Designing a nanobody against a Pseudomonas DUF3077 domain-containing protein

Target sequence: MSNQPPKDPNPDNVSIGSATFGEGATGSSTHRLFRVVPGHQYDYLLEQANVLMSCVYKLTREASLEPDDTLIVAAHYLSGMAKALIEDIAMAQMIAPLETQ

Starting nanobody (both chains are numbered sequentially, with no antibody scheme): EVQLVESGGGLVQPGGSLRLSCTTSTSLSDIEVVGWYRQAPGKQRELVASIYSDGDTYYADSMKGRFTISRDNARNTVFLEMNNLTTEDTAVYYCNAVLYTSSGDGVLYWGQGTQVTVSS

Structure prediction before any mutation:
């Protein structure tokens, strides 16, 4: 199975680094622990988000069968990563198309 | 609702400098990320620079060394200092802000933009 990204990635379809996650010790909505690094192709980001959510699915199922706080904590961080990747793509796609004046 | 107002655009000669301002209606301490973007005629909007709530910065490769992003929390203002401008820097420059709700959702706000024109 090929895992290569598309041969001619669109340079305008990359992460922009607007999404962050991971609250600091104070629980503030700022000074987040992690951020999406700009410049990664959307297709690759979506592939990674899918992998992360697959992990979350397995962890939450295992936690429902046998409670384990560490599985829930892991699922929380992994879902935060996936959410941040998806949010960064969504925010980048909210850039309005050029309107010729 | 957060409002962003850009200013400082205008006409400048090649090699010149401009300083753009983005003033926010809410405290900068409540904003996780402020970014500057630009859109030239016929092109997609592209990231220029970002500044995070911890003061860390990011610059697109083509802007490194020429542009500086900074923040003044007392004035609720983020600046973009642009030096050694060329005609390829002609664009409308927009700022945006990302804030996170208590439930962890990112919310994006855009300004109206300010025109920068570099021509001789």
């Amino acid at each position: 199975m090929s895992n290569q990204p598309p041969k001619d990635p669109n340079p305008d379809n990359v992460s922009i680094g607007s999404a962050t996650f991971g609250e600091g010790a104070t629980g503030s909505s700022t000074h987040r622990l992690f951020r999406v690094v700009p410049g990664h192709q959307y297709d690759y980001l979506l592939e990674q988000a899918n992998v992360l959510m697959s992990c979350v699915y397995k962890l939450t199922r295992e936690a429902s069968l046998e409670p384990d706080d560490t599985l829930i904590v892991a699922a929380h961080y992994l879902s935060g990563m996936a959410k941040a990747l998806i949010e960064d793509i969504a925010m980048a796609q909210m850039i309005a198309p050029l309107e010729t004046q | 609702e957060v409002q962003l107002v850009e200013s400082g655009g205008g006409l400048v000669q090649p090699g010149g400098s401009l300083r753009l301002s983005c003033t926010t209606s809410t405290s900068l301490s409540d904003i996780e990320v402020v970014g500057w973007y630009r859109q030239a005629p016929g092109k997609q909007r592209e990231l220029v620079a970002s500044i995070y709530s911890d003061g860390d910065t990011y610059y697109a490769d083509s802007m490194k060394g020429r542009f500086t992003i900074s923040r003044d929390n007392a004035r609720n203002t983020v600046f973009l200092e642009m030096n050694n401008l060329t005609t390829e820097d002609t664009a409308v420059y927009y700022c945006n802000a990302v804030l996170y709700t208590s439930s962890g959702d990112g919310v994006l706000y855009w300004g109206q933009g300010t025109q920068v024109t570099v021509s001789s």

Every structure and every effect on binding described here is a computed prediction, plausible perhaps, but never measured.

1. Within the binder, the V98I mutation sharply decreases predicted affinity for the target. Val98, in CDR3, rests against target Met91, and isoleucine is only one carbon larger, yet the variant has no reliable modelled placement. The extra bulk may be hard to accommodate in these surroundings, though the contacts do not establish a cause. The starting sequence remains the working design.

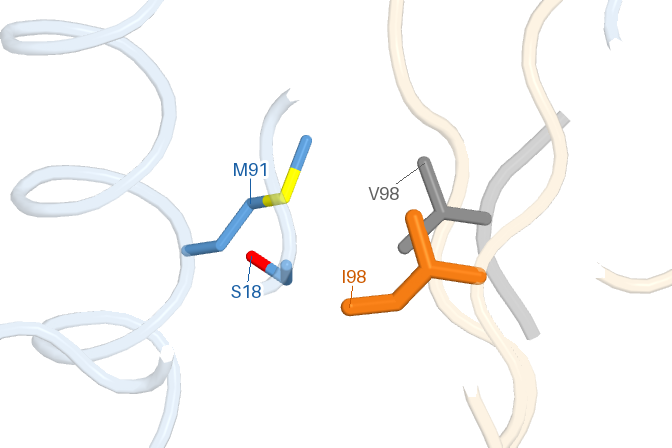
V98I beside target Ser18 and Met91, with the old side chain in gray, the new one in orange and target residues in blue. Dashes in these pictures mark polar contacts in a single prediction; the text follows the consensus of the predictions, so the two can differ.

2. Carrying V33L, the binder is expected to attach to the target less firmly. Val33, in CDR1, only grazes target Gly17, Ser18 and Thr20, and with leucine the binding arrangement becomes uncertain. A lightly contacting residue may still occupy a space too tight for a longer side chain. Val33 stays.

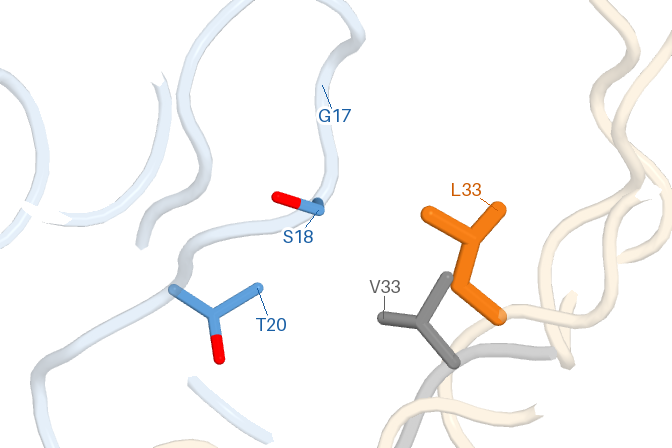
V33L beside target Gly17, Ser18 and Thr20.

3. Assessed for binding, the Y52A+Y100N+L108R variant is predicted to hold the target far less strongly than the working design. Beforehand, binder Tyr52 (CDR2) hydrogen-bonds to the backbone of target Gly17 and lies against Thr20 and Arg35. In CDR3, Tyr100 bonds to the backbone of target Thr20 and contacts Arg32, while Leu108 covers target Met91 and Met94. No dependable complex emerges afterwards. Removing aromatic rings and putting a charge beside methionines could both hurt, but their effects cannot be separated. None of the mutations is kept.

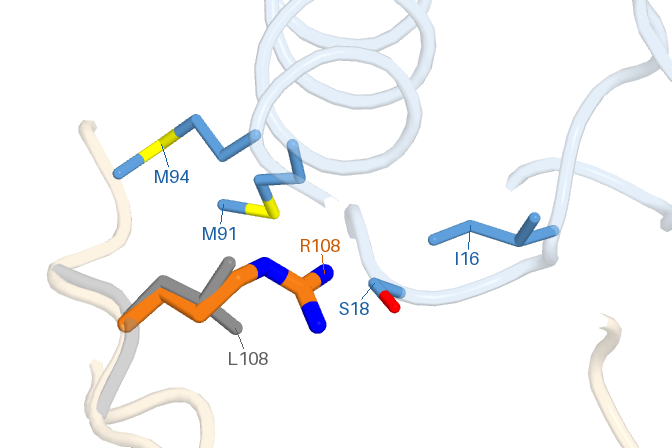
L108R overlaid on the earlier pose, with target Ile16, Ser18, Met91 and Met94.

4. The D30S variant is compared with the working design, and its modelled binding is judged about equivalent. Binder Asp30, in CDR1, brushes target Ser29 and Thr30, and serine still brushes Thr30. Elsewhere, binder Asp56 stops packing against target Arg35. The charge at position 30 seems to contribute little, and the working design is unchanged.

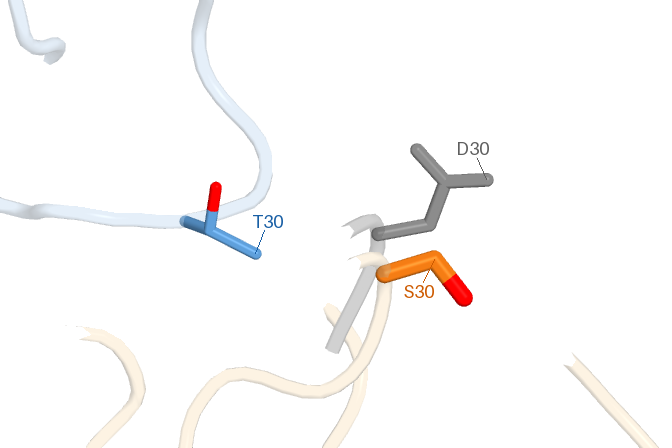
D30S beside target Thr30.

5. Together, the E32S+Y100V+G104N mutations greatly decrease the binder's computed affinity. Glu32, in CDR1, hydrogen-bonds to target Thr20 and the backbone of His31, and like binder Tyr100 it leans on target Arg32. The backbone of Gly104, in CDR3, bonds to target Lys83. The variant cannot be placed with confidence. Shorter side chains may fail to reach the target loop, or losing glycine may restrict CDR3. The set is discarded.

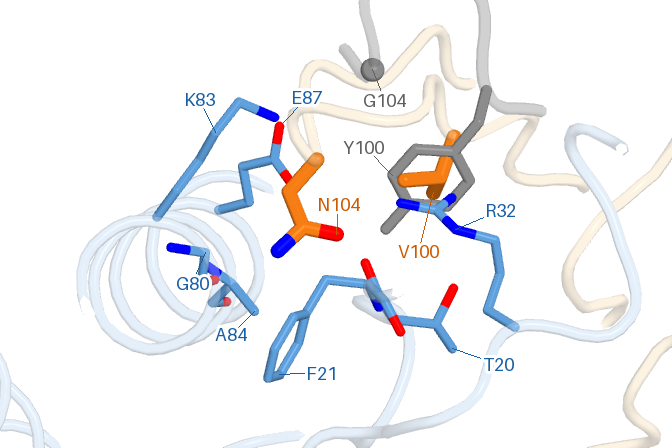
G104N and Y100V overlaid on the earlier pose, near target Thr20, Arg32, Lys83 and Glu87.

6. With Y58V, the binder is predicted to attach about as firmly as before. Tyr58, in CDR2, sits against target Pro38, and valine preserves that contact, although binder Asp56 again loses its packing with target Arg35. A small nonpolar side chain apparently serves the proline as well as a ring does. The working design keeps tyrosine.

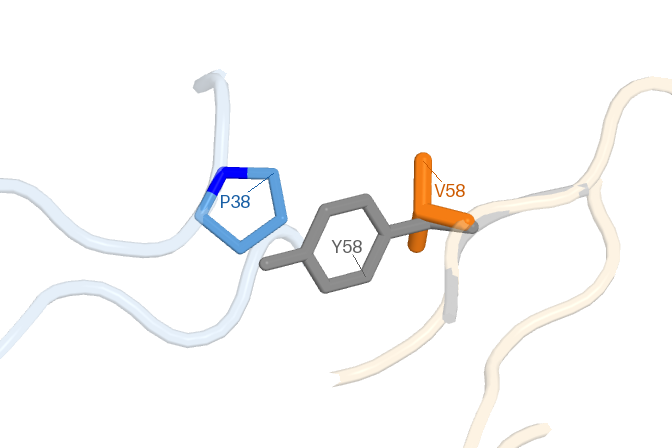
Y58V beside target Pro38.

7. When Y58I+V98I+G106K is assessed, the variant is predicted to bind more strongly than the working design. Ile58 keeps the contact with target Pro38, and Ile98 packs against target Ser18 where valine met Met91. In CDR3, Lys106 lies against target Glu87, replacing glycine's backbone hydrogen bond to it. Binder Glu32, Tyr37 and Gln44 gain contacts with target Thr30, Met91 and Ala96, respectively. Binder Asp105 loses its salt bridge to target Lys83 but also escapes the like charge of Glu87. Lysine plausibly suits that acidic neighbour, though no single mutation can take the credit. Since V98I alone is strongly unfavorable, its effect appears to depend on context. This variant becomes the working design.

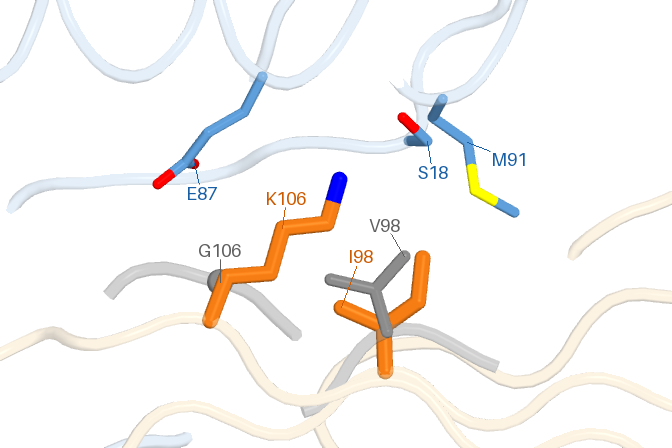
G106K and V98I with target Ser18, Glu87 and Met91.

8. Set against the new working design, the Y52W variant has far worse predicted binding. Binder Tyr52 fits against target Thr20 and Arg35 while hydrogen-bonding to the Gly17 backbone. Tryptophan yields no trustworthy arrangement, presumably because its larger ring system cannot reproduce both the fit and the bond. Tyr52 is retained.

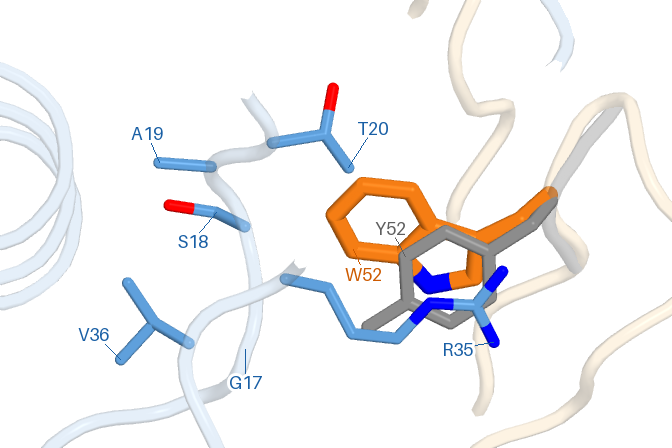
Y52W overlaid on the earlier pose, near target Gly17, Thr20 and Arg35.

9. Introducing S29D+D30L+Y52A into the binder steeply lowers its expected affinity. In CDR1, the backbone of binder Ser29 bonds to target Thr30, which binder Asp30 only skims. The variant's position on the target is unresolved. Losing the Tyr52 ring and its bond to target Gly17 is a likely cause, consistent with the other replacements there, but the CDR1 mutations may contribute. All are dropped.

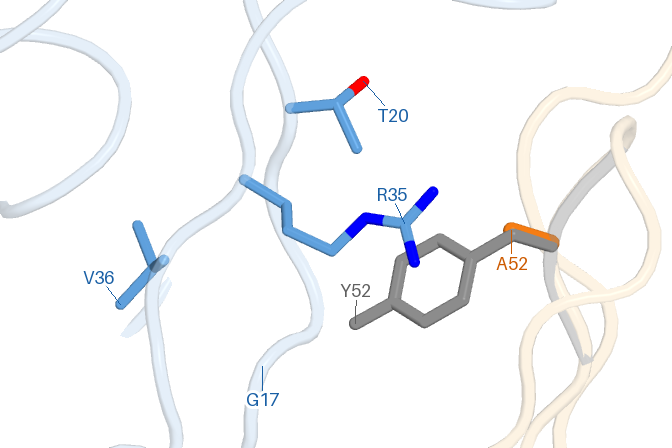
Y52A overlaid on the earlier pose, with target Gly17, Thr20, Arg35 and Val36.

10. Carrying D54T, the binder is predicted to attach more firmly. Asp54, in CDR2, forms a salt bridge with target Arg35. Threonine gives this up and packs against target His31, while binder Tyr52 gains a hydrogen bond to Arg35. An exposed salt bridge competes with water and can be worth little, so the new packing and hydrogen bond may more than repay its loss. D54T joins the working design.

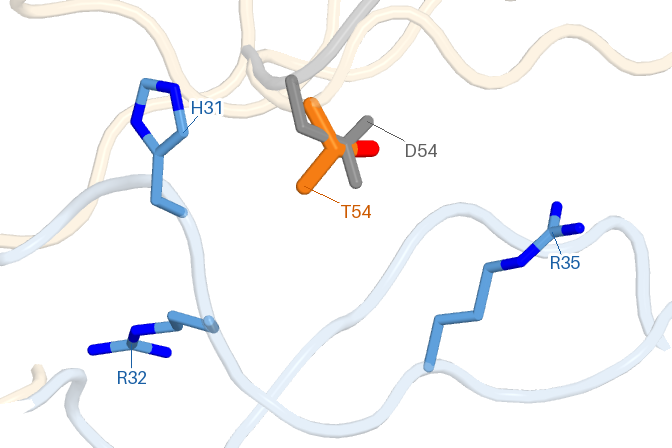
D54T with target His31, Arg32 and Arg35.

11. Evaluated for binding, the Y100K variant is modelled as gripping the target far less strongly than the working design. Binder Tyr100 now hydrogen-bonds to the backbone of target Thr20, bonds through its own backbone to target Ser29, and rests on Arg32. Lysine gives no credible complex. It probably suits the site poorly because it replaces a flat ring with a flexible, positive chain beside an arginine. Tyr100 stays.

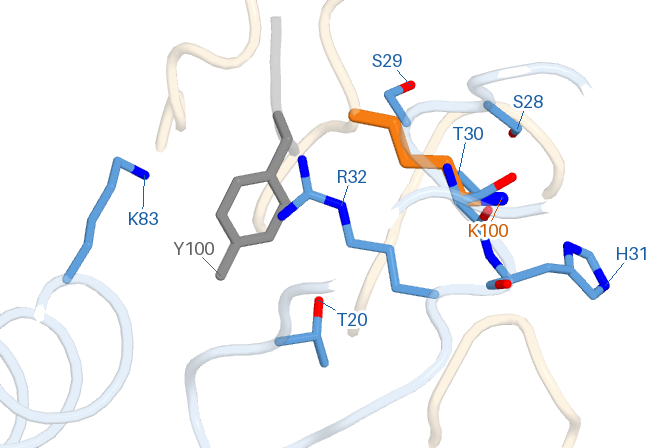
Y100K overlaid on the earlier pose, near target Thr20, Ser29 and Arg32.

12. The I98N variant is weighed against the working design, and its predicted binding is much the same. Binder Ile98 by now packs against both target Ser18 and Met91, whereas asparagine hardly reaches either. Binder Tyr37, Tyr100 and Lys106 gain contacts with target Ile16, Glu87 and Ala19, respectively. Meanwhile, binder Tyr52 loses its bond to target Arg35, and binder Trp110 its contact with Met94. These shifts may roughly cancel. Ile98 is kept.

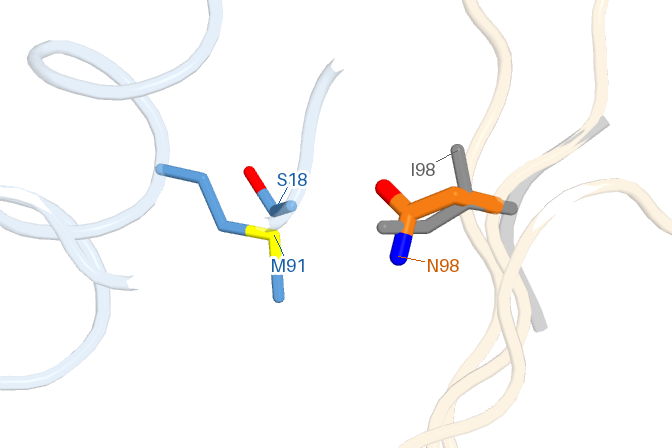
I98N with target Ser18 and Met91.

13. Within the binder, Y100F greatly decreases predicted affinity. Phenylalanine retains the ring that meets target Arg32 but lacks the hydroxyl that bonds to the Thr20 backbone, and no reliable placement remains. Because only the hydroxyl is removed, this is good evidence that its hydrogen bond helps anchor CDR3. The mutation is rejected.

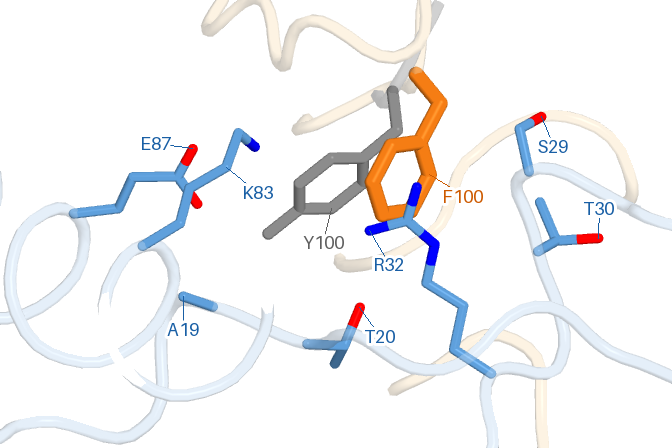
Y100F overlaid on the earlier pose, near target Thr20, Arg32 and Glu87.

14. With D30Q+E32N+D56Q, the binder is expected to attach far less firmly. Binder Asp30 and Asp56 (CDR2) make only glancing contact with target Thr30 and Arg35, respectively. Binder Glu32, however, bonds to target Thr20 and the His31 backbone and lies against Thr30 and Arg32. The variant has no well-defined binding geometry. E32N is the natural suspect, although it is not isolated here. The working design stands.

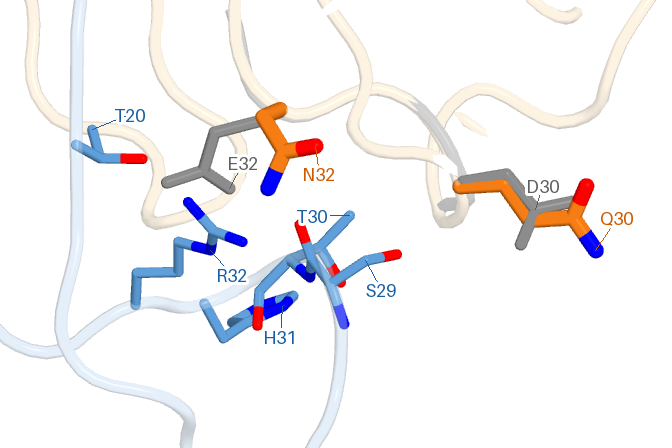
E32N and D30Q overlaid on the earlier pose, near target Thr20, Thr30, His31 and Arg32.

15. On assessment, the E32D variant is predicted to bind much less strongly than the working design. Aspartate preserves the charge but is one methylene shorter, and the complex becomes uncertain. Charge alone therefore seems insufficient: the binder probably needs glutamate's reach to bond with target Thr20 and His31. Glu32 stays.

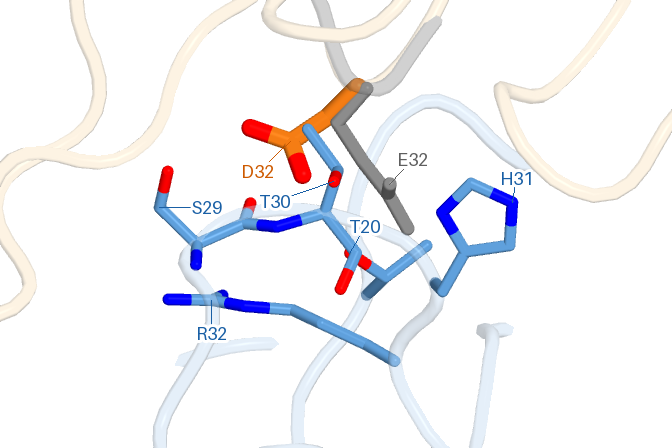
E32D overlaid on the earlier pose, near target Thr20, His31 and Arg32.

16. Compared with the working design, the D30S+I31L+K106N variant is judged far worse in computed binding. Binder Asp30 and Ile31, in CDR1, scarcely meet target Thr30. Binder Lys106 lies against target Glu87 and now hydrogen-bonds to both the side chain and backbone of Ser18. No convincing arrangement is found for the variant. D30S is roughly neutral in the starting sequence, so suspicion falls on the shorter, uncharged Asn106 or on a change in loop shape from Leu31. Nothing is carried forward.

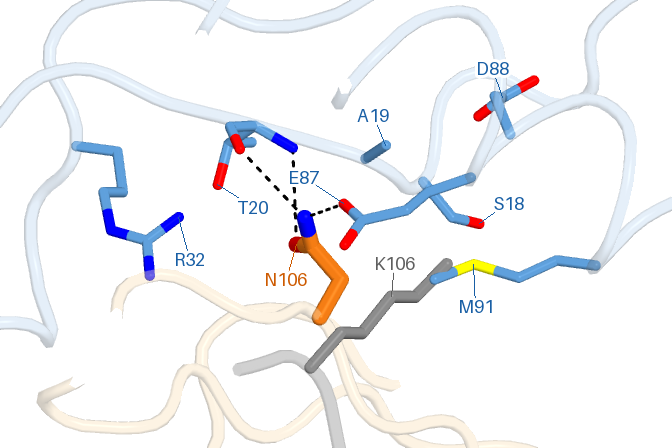
K106N near target Ser18, Glu87, Asp88 and Met91.

17. The I58D+D105N+K106G mutations sharply reduce the binder's predicted affinity. Binder Ile58 by now only lightly touches target Ile16, Gly17, Arg35 and Pro38, and Asp105, in CDR3, has no lasting partner. Glycine removes the Lys106 side chain that spans target Ser18 and Glu87, and the variant cannot be positioned reliably. That loss may matter, as may a new charge near the target's nonpolar Ile16 and Pro38. The working design is unchanged.

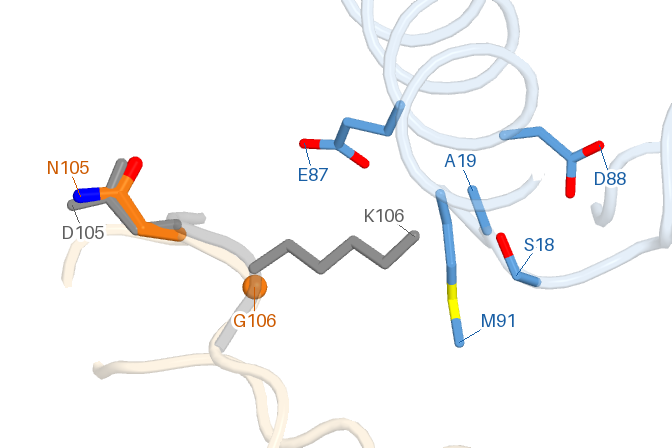
K106G and D105N overlaid on the earlier pose, near target Ser18, Glu87 and Asp88.

The best design overall is variant 10, carrying D54T+Y58I+V98I+G106K. Its predicted binding is far better than that of the starting nanobody, though confidence in the modelled interface is only moderate.

Final sequence: EVQLVESGGGLVQPGGSLRLSCTTSTSLSDIEVVGWYRQAPGKQRELVASIYSTGDTIYADSMKGRFTISRDNARNTVFLEMNNLTTEDTAVYYCNAILYTSSGDKVLYWGQGTQVTVSS

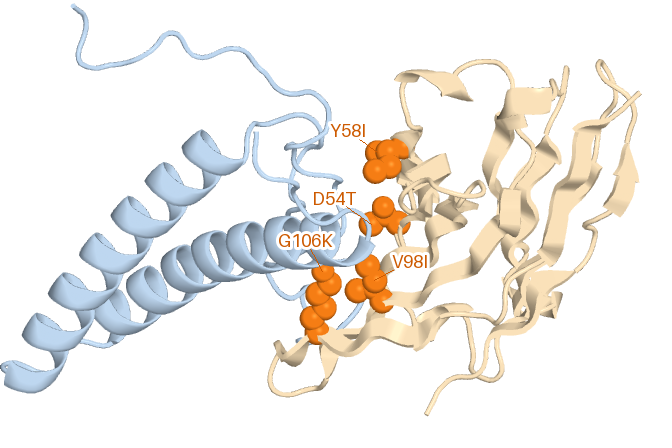
The final complex, with the target in pale blue, the binder in pale orange and side chains that differ from the start as orange spheres.

The predictions favor a binder that meets the target's loops with precisely placed hydrogen bonds. The clearest cases are binder Glu32, reaching target Thr20 and His31; Tyr100, bonding to the Thr20 backbone beside Arg32; and Tyr52, linking Gly17 and Arg35. Even the conservative mutations E32D, Y100F and Y52W are strongly disfavored and best avoided.

Along the target's helix, the favored design covers Met91, Met94 and Ile95 with hydrophobic side chains from binder Tyr37, Leu108 and Trp110, while framework Gln44 and Arg45 meet the stretch from target Ile95 to Pro97. Binder Lys106 provides a long, positive side chain between target Ser18 and Glu87. Support for these positions comes from modelled contacts and, at 106 and 108, combined mutations, so it is less direct.

At binder position 54, the predictions prefer threonine against target His31 to a salt-bridging aspartate. They allow some freedom at position 30, and at 58 among tyrosine, valine and isoleucine, but disfavor enlarging Val33 to leucine. Position 98 accepts isoleucine or asparagine in the improved design, although isoleucine is costly in the starting one, so its side chain should be chosen together with the rest of the interface.